Mutating a minibinder against a Mycena spore coat protein U domain-containing protein

Target, the spore coat protein U domain-containing protein from Mycena: MHFNLITILAPLVGFASLSTAQIGRRDCPDALRGGSFTVSPATLTPGAPFTVVANLTCANQLGFTPTYLDFYIQNNANNNGFELPILLSRGTYNQSADPPLYTFTTVLPRDPWIVGAVYEMVMDNSYARMLPPVGPGDTFISVGQVVAPINITGY

Starting binder: MSKHFYMRLKGVKDGGKALVAAKLFRRDENGEIDKSGRFIVEFLGDVDKDNDDAVIDAILEFFKEWYGDDDLLDDDYFRRRLRRFFRRLRRLR

Predicted starting complex, target first:
Amino acid sequence: MHFNLITILAPLVGFASLSTAQIGRRDCPDALRGGSFTVSPATLTPGAPFTVVANLTCANQLGFTPTYLDFYIQNNANNNGFELPILLSRGTYNQSADPPLYTFTTVLPRDPWIVGAVYEMVMDNSYARMLPPVGPGDTFISVGQVVAPINITGY
Amino acid sequence: MSKHFYMRLKGVKDGGKALVAAKLFRRDENGEIDKSGRFIVEFLGDVDKDNDDAVIDAILEFFKEWYGDDDLLDDDYFRRRLRRFFRRLRRLR
């Protein structure tokens, strides 16, 4: 009498998939309030193309819908004073996007990448916020940043 | 010192106007700065009008909004740092 163990495991996989499918509504964790993004391939090579997909589901749900999204690479150990950030994409987010994605493909430049540096990709979420004016001519700008490490090889 | 947040302040002044950047990072459970995200408030405005508390209130309101119901943000600590910072800015030429 052989009943496949696979049948028992299939419902568990379905539960995991269902949980991720519901993340965009009442179950958005606070860590995703700026959005999230993935980089493909995970390891980048100068001169090779790569794609970034940002998911703004939780940013939209939690009230941080972007006006602008900016992506750049920076050296984790070297602030803007030593190695300037490399702009990858700058754009206006389509706030009516369904699914709520922002996607771009570009080529990693053949720059003098520093051996041993820890590079990271940064997404700047510039969202609209209404606060009462503090005084005449006073201005505030607020930006939430989402950061992920990246690997660069072949340089 | 806050156990749950780390704040960096920078500012420059030209005449009666200043540009101030306040960056706030969350610390993880080990006290390390969480590099997965940060929040930045930039203020451009008049710092000679002795309105520091209103500007500081606005900055802290942006921080509280971004980080949600996190009551771990130390208002008294960050407020004192911001007051000292704006006082120094007013003394610049």

All structures and binding outcomes here come from computation, and none from measurement.

1. What does R38→K do in the binder's third strand? Result: The candidate ranks better than the starting design. Like arginine, lysine lies against target Q145 and pairs with it backbone to backbone, although a side-chain hydrogen bond gives way to one involving backbone. The smaller charged tip may fit more easily, but such similar contacts do not clearly explain the gain. K38 is carried forward.

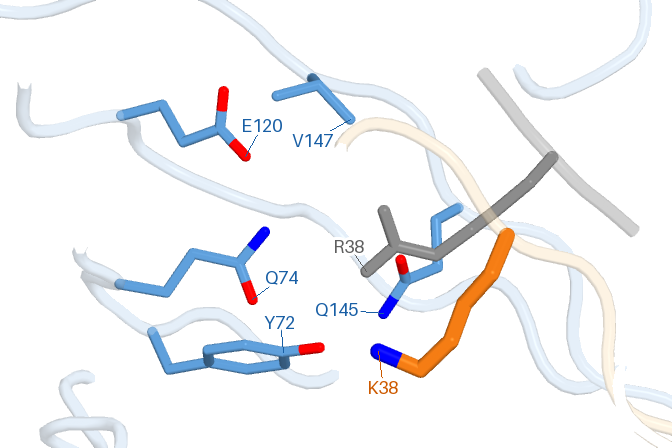
Binder R38→K near target Q145, E120 and V147, with the old side chain in gray, the new one in orange and target residues in blue. Only one of the repeated predictions is pictured each time, with dashes for its possible hydrogen bonds; the description keeps to bonds found in a majority of the models.

2. How does the binder respond to K35→Y + F43→Y, in a loop and the third strand? Result: It scores below the best design so far. Binder position 35 only grazes the target with either residue. Y43 keeps phenylalanine's contacts with target D138 and F140 and adds a hydrogen bond to D138, while binder K38 gains one to Q145. These contacts do not explain the decline, and neither mutation can be singled out. Both are dropped.

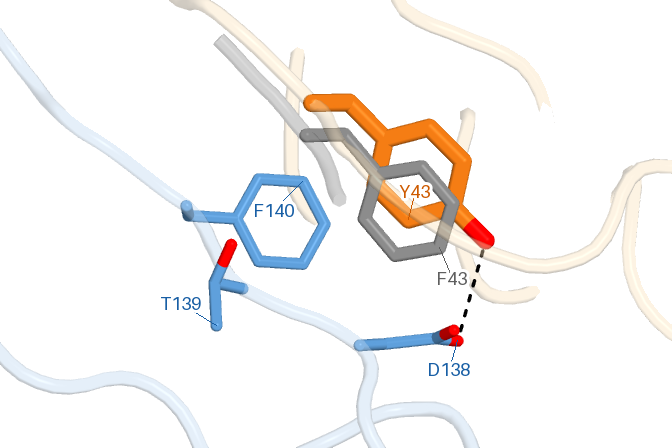
Binder F43→Y beside target D138, T139 and F140.

3. What comes of E42→Y + F62→I, in the third strand and first helix? Result: This candidate is predicted to bind better than the best design so far. Y42 keeps glutamate's backbone pairing with target I141 and adds side-chain contact with I141 and V143, a nonpolar patch that plausibly suits a ring. The smaller I62 still touches target L131 and F140 but no longer R129 or S142, and binder V41 loses contact with F140. The mutations cannot be credited separately, and both are kept.

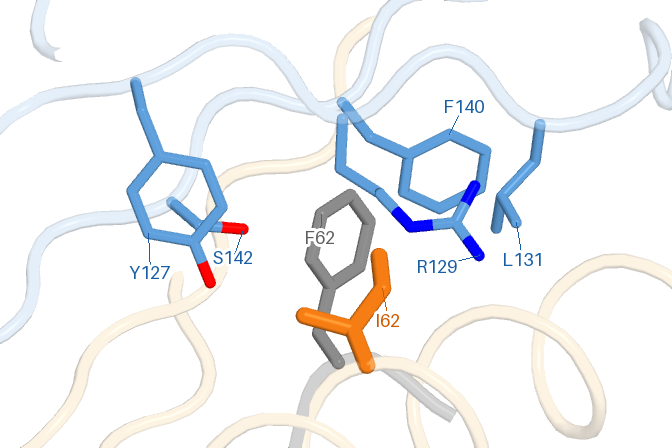
Binder F62→I among target Y127, R129, L131, F140 and S142.

4. What is the effect of W66→F in the first helix? Result: The candidate ranks far worse than the best design so far. Phenylalanine retains the backbone hydrogen bond to target R33 and contact with R33, F64 and G144, but loses tryptophan's reach to G34 and Y127. Binder S36 also loses its hydrogen bonds to target N76 and E120, and K38 loses one to Q145. The larger ring system probably fills this site and steadies the neighboring contacts, so W66 stays.

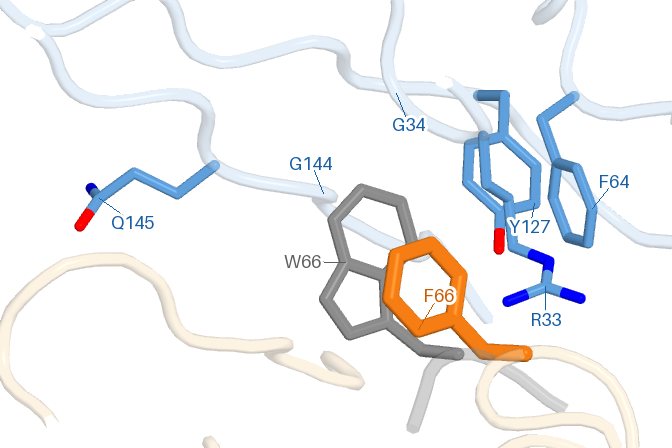
Binder W66→F among target R33, G34, F64, Y127 and G144.

5. How does K38→R + I40→F fare along the third strand? Result: It scores far below the best design so far. R38 forms a salt bridge with target E120 but gives up lysine's bonds and contact with Q145. F40 keeps isoleucine's backbone pairing with target V143 and now leans against Q145, while binder S36 loses its bonds to N76 and E120. The pair may disturb this end of the strand more than the salt bridge can repay. Neither is kept.

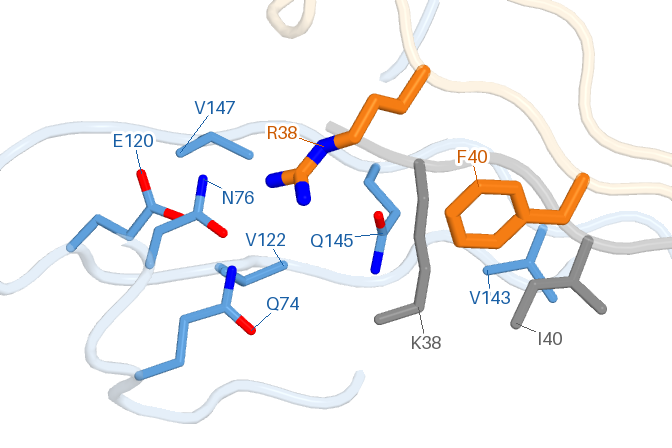
Binder K38→R + I40→F near target E120, V143 and Q145.

6. What happens with F43→N in the third strand? Result: Predicted binding is far worse than for the best design so far. Phenylalanine rests against target D138 and F140, whereas the asparagine candidate cannot be placed reliably on the target. A short polar amide is probably a poor substitute for a broad ring next to F140. F43 is retained.

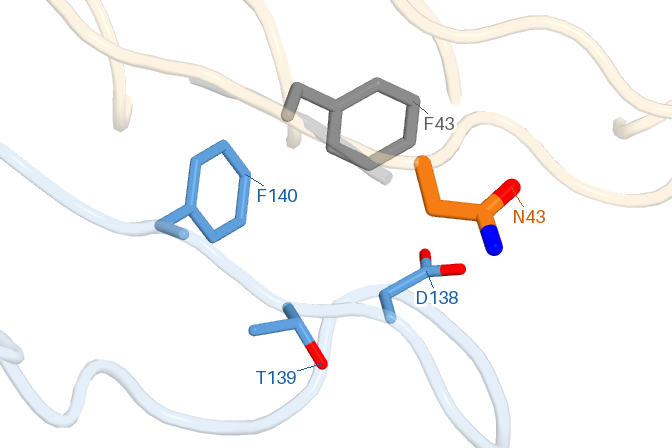
Binder F43→N, laid onto the earlier design's pose, by target D138 and F140.

7. Where does F43→Y + L44→A leave the binder? Result: It ranks about level with the best design so far. Y43 preserves the ring contacts with target D138 and F140 and hydrogen-bonds to D138. A44 pairs with the backbone of target T139 just as leucine does, an interaction that needs no long side chain. Binder D46 loses both its backbone hydrogen bond to D138 and its unfavorable closeness to that negative charge. The changes may be minor or may cancel, and neither is carried forward.

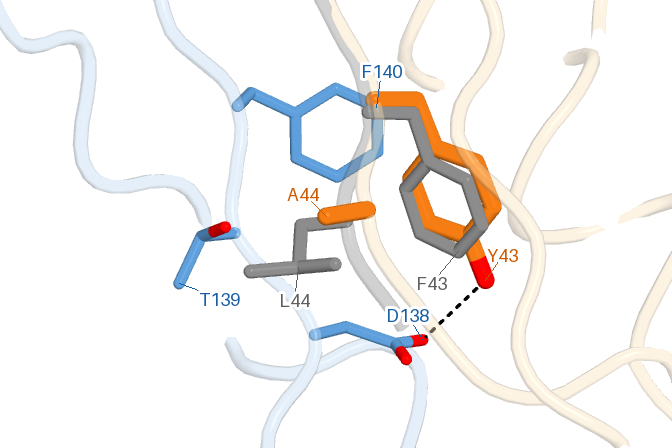
Binder F43→Y + L44→A alongside target D138, T139 and F140.

8. What does K35→M do in the loop before the third strand? Result: The candidate scores about the same as the best design so far. Lysine only brushes target Q74, N76, N79 and Q145, and methionine makes no lasting contact. This suggests that the positive charge here contributes little to the interface. K35 remains.

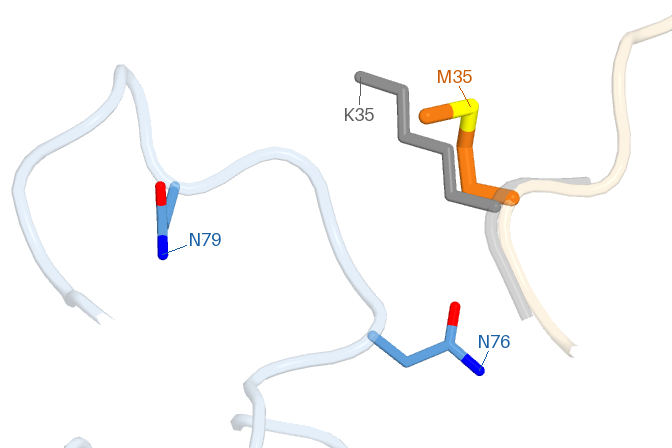
Binder K35→M near target N76 and N79.

9. How does Y42→L play out in the third strand? Result: The binder is predicted to bind far worse than the best design so far. Tyrosine pairs with the backbone of target I141 and covers I141 and V143, but with leucine no dependable binding arrangement emerges. Being nonpolar seems insufficient here, perhaps because branched leucine differs in shape from a flat ring and has no polar tip. Y42 is kept.

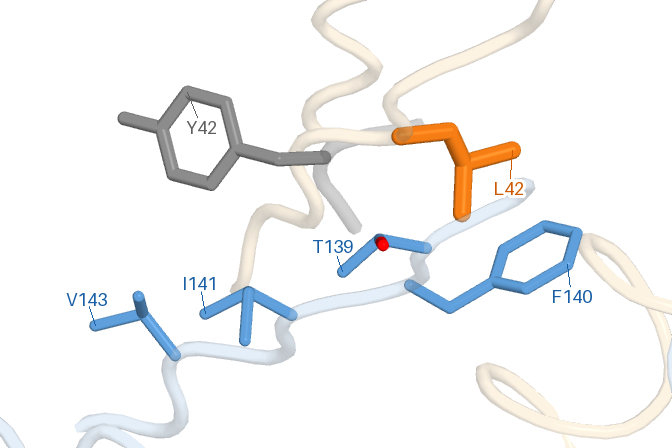
Binder Y42→L, laid onto the earlier design's pose, by target I141 and V143.

10. What follows from F39→Y in the third strand? Result: The candidate ranks far worse than the best design so far. Phenylalanine nestles against target Y127, S142, V143 and G144, while the tyrosine candidate's position on the target is uncertain. The only addition is a hydroxyl, which may lack room or a hydrogen-bond partner there. F39 stays.

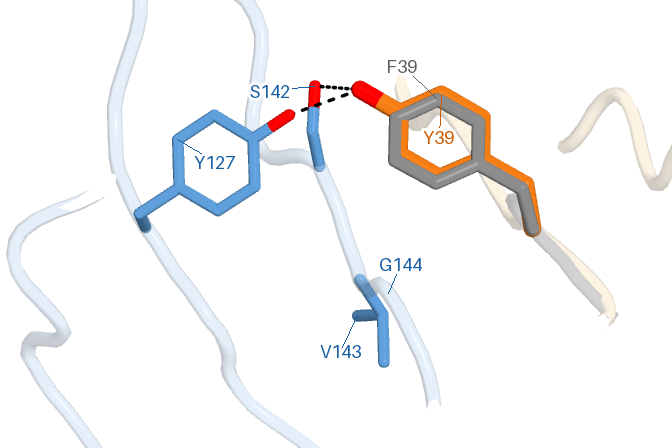
Binder F39→Y among target Y127, S142, V143 and G144.

11. How does the loop and strand combination K35→Y + Y42→F fare? Result: It scores far below the best design so far. K35 has only glancing contacts and Y42 lies over target I141 and V143, but the candidate has no trustworthy placement to compare with these. Losing the hydroxyl at 42 could matter, as could adding a ring at 35, which also appears in the lower-ranking candidate 2. The effects cannot be separated, and both mutations are discarded.

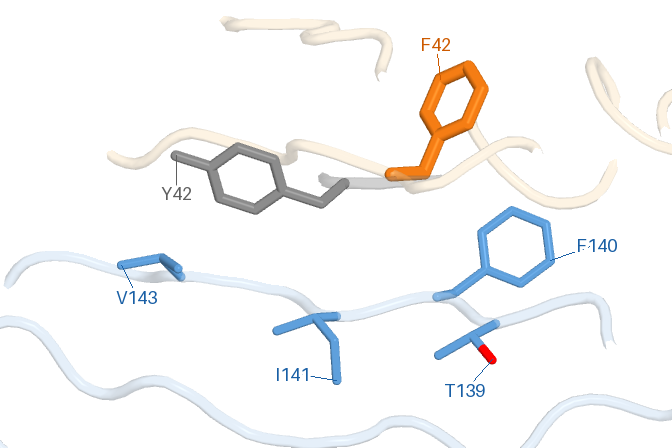
Binder Y42→F, laid onto the earlier design's pose, by target I141 and V143.

12. What does the third-strand mutation F43→L bring? Result: Compared with the best design so far, it is predicted to bind far worse. Phenylalanine contacts target D138 and F140, but the leucine candidate settles into no convincing complex. Since leucine is also nonpolar, and tyrosine is tolerated in candidate 7, the size and flatness of an aromatic ring appear to matter. F43 is retained.

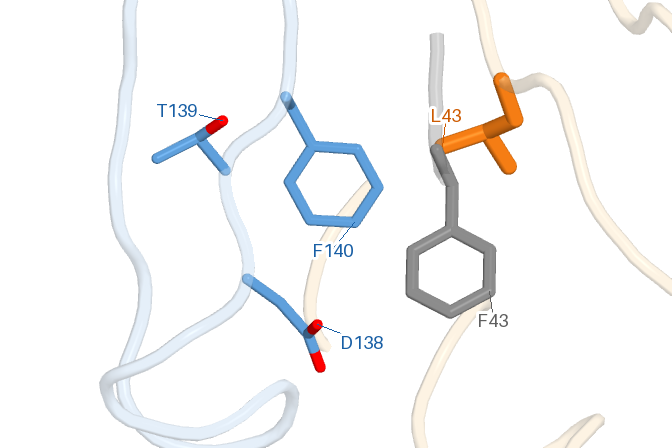
Binder F43→L, laid onto the earlier design's pose, by target D138 and F140.

13. What is the effect of G37→R at the start of the third strand? Result: The candidate ranks better than the best design so far. Glycine merely skims target Q145 and V147, whereas arginine lies against V147 and forms a salt bridge with E120. Its long stem and positive tip suit a nonpolar residue beside an acidic one. That apparently outweighs the loss of binder S36's hydrogen bond to E120 and K38's backbone pairing with Q145. R37 is carried forward.

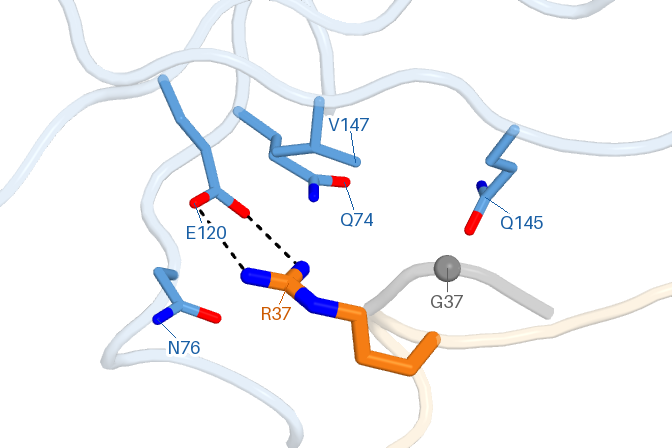
Binder G37→R, with the old binder laid onto the new pose, near target E120, Q145 and V147.

14. What happens to the third strand with Y42→G? Result: The candidate scores far below the best design so far. Backbone pairing with target I141 survives, but the side-chain contacts with I141 and V143 vanish. Binder E65 gains a backbone hydrogen bond to target R33, which does not make up the difference. Glycine leaves the nonpolar patch uncovered and may also make the strand too flexible. Y42 stays.

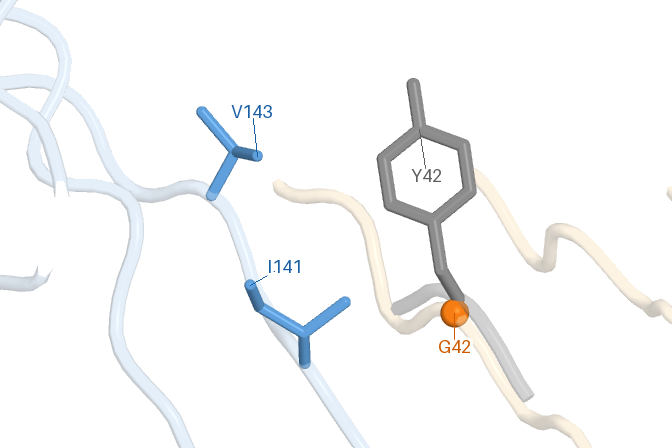
Binder Y42→G beside target I141 and V143.

15. How does the binder respond to F43→Q? Result: It ranks far worse than the best design so far. In place of phenylalanine's contacts with target D138 and F140, there is no reliable bound structure. Glutamine reaches farther than asparagine, yet it too seems unable to stand in for an aromatic ring. F43 remains.

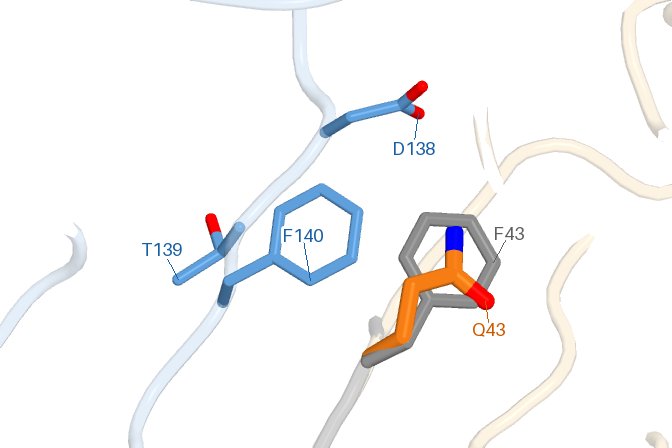
Binder F43→Q, laid onto the earlier design's pose, by target D138 and F140.

The best design overall is candidate 13, carrying G37→R + R38→K + E42→Y + F62→I. It ranks far better than the starting design, and its interface is predicted with confidence.

Final binder: MSKHFYMRLKGVKDGGKALVAAKLFRRDENGEIDKSRKFIVYFLGDVDKDNDDAVIDAILEIFKEWYGDDDLLDDDYFRRRLRRFFRRLRRLR

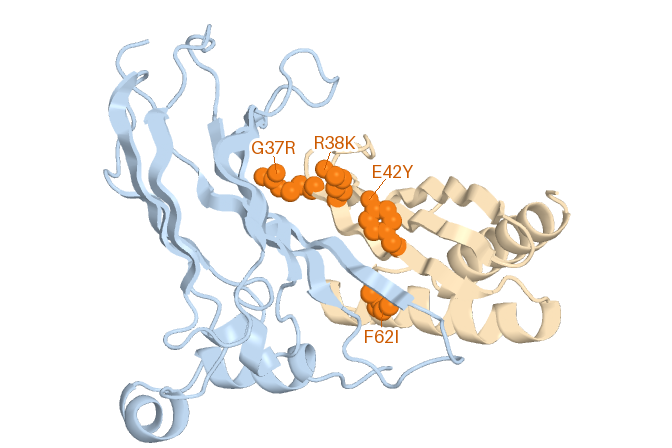
The whole final complex, with the target in pale blue, the binder in pale orange and side chains that differ from the start as orange spheres.

The predictions favor a binder strand that runs along the target's strand, with binder I40, Y42 and L44 pairing backbone to backbone with target V143, I141 and T139. On that strand, they favor phenylalanine at 39 against target Y127 and S142 to G144, tyrosine at 42 over I141 and V143, and an aromatic ring at 43 beside D138 and F140. At the strand's start, arginine at 37 reaches target E120 and V147, while lysine is preferred at 38 next to Q145. From the binder's helix, nonpolar V55, A58 and I62 gather around target F140, and the large W66 spans R33, G34, F64 and Y127.

The predictions disfavor a smaller ring at binder position 66, a hydroxyl on the ring at 39, leucine or glycine at 42, and leucine or an amide side chain at 43. They also discourage K38→R + I40→F and both combinations containing K35→Y, though methionine at 35 is tolerated. An extra hydrogen bond or salt bridge does not guarantee better predicted binding, and the modelled interface fares best with its aromatic contacts intact.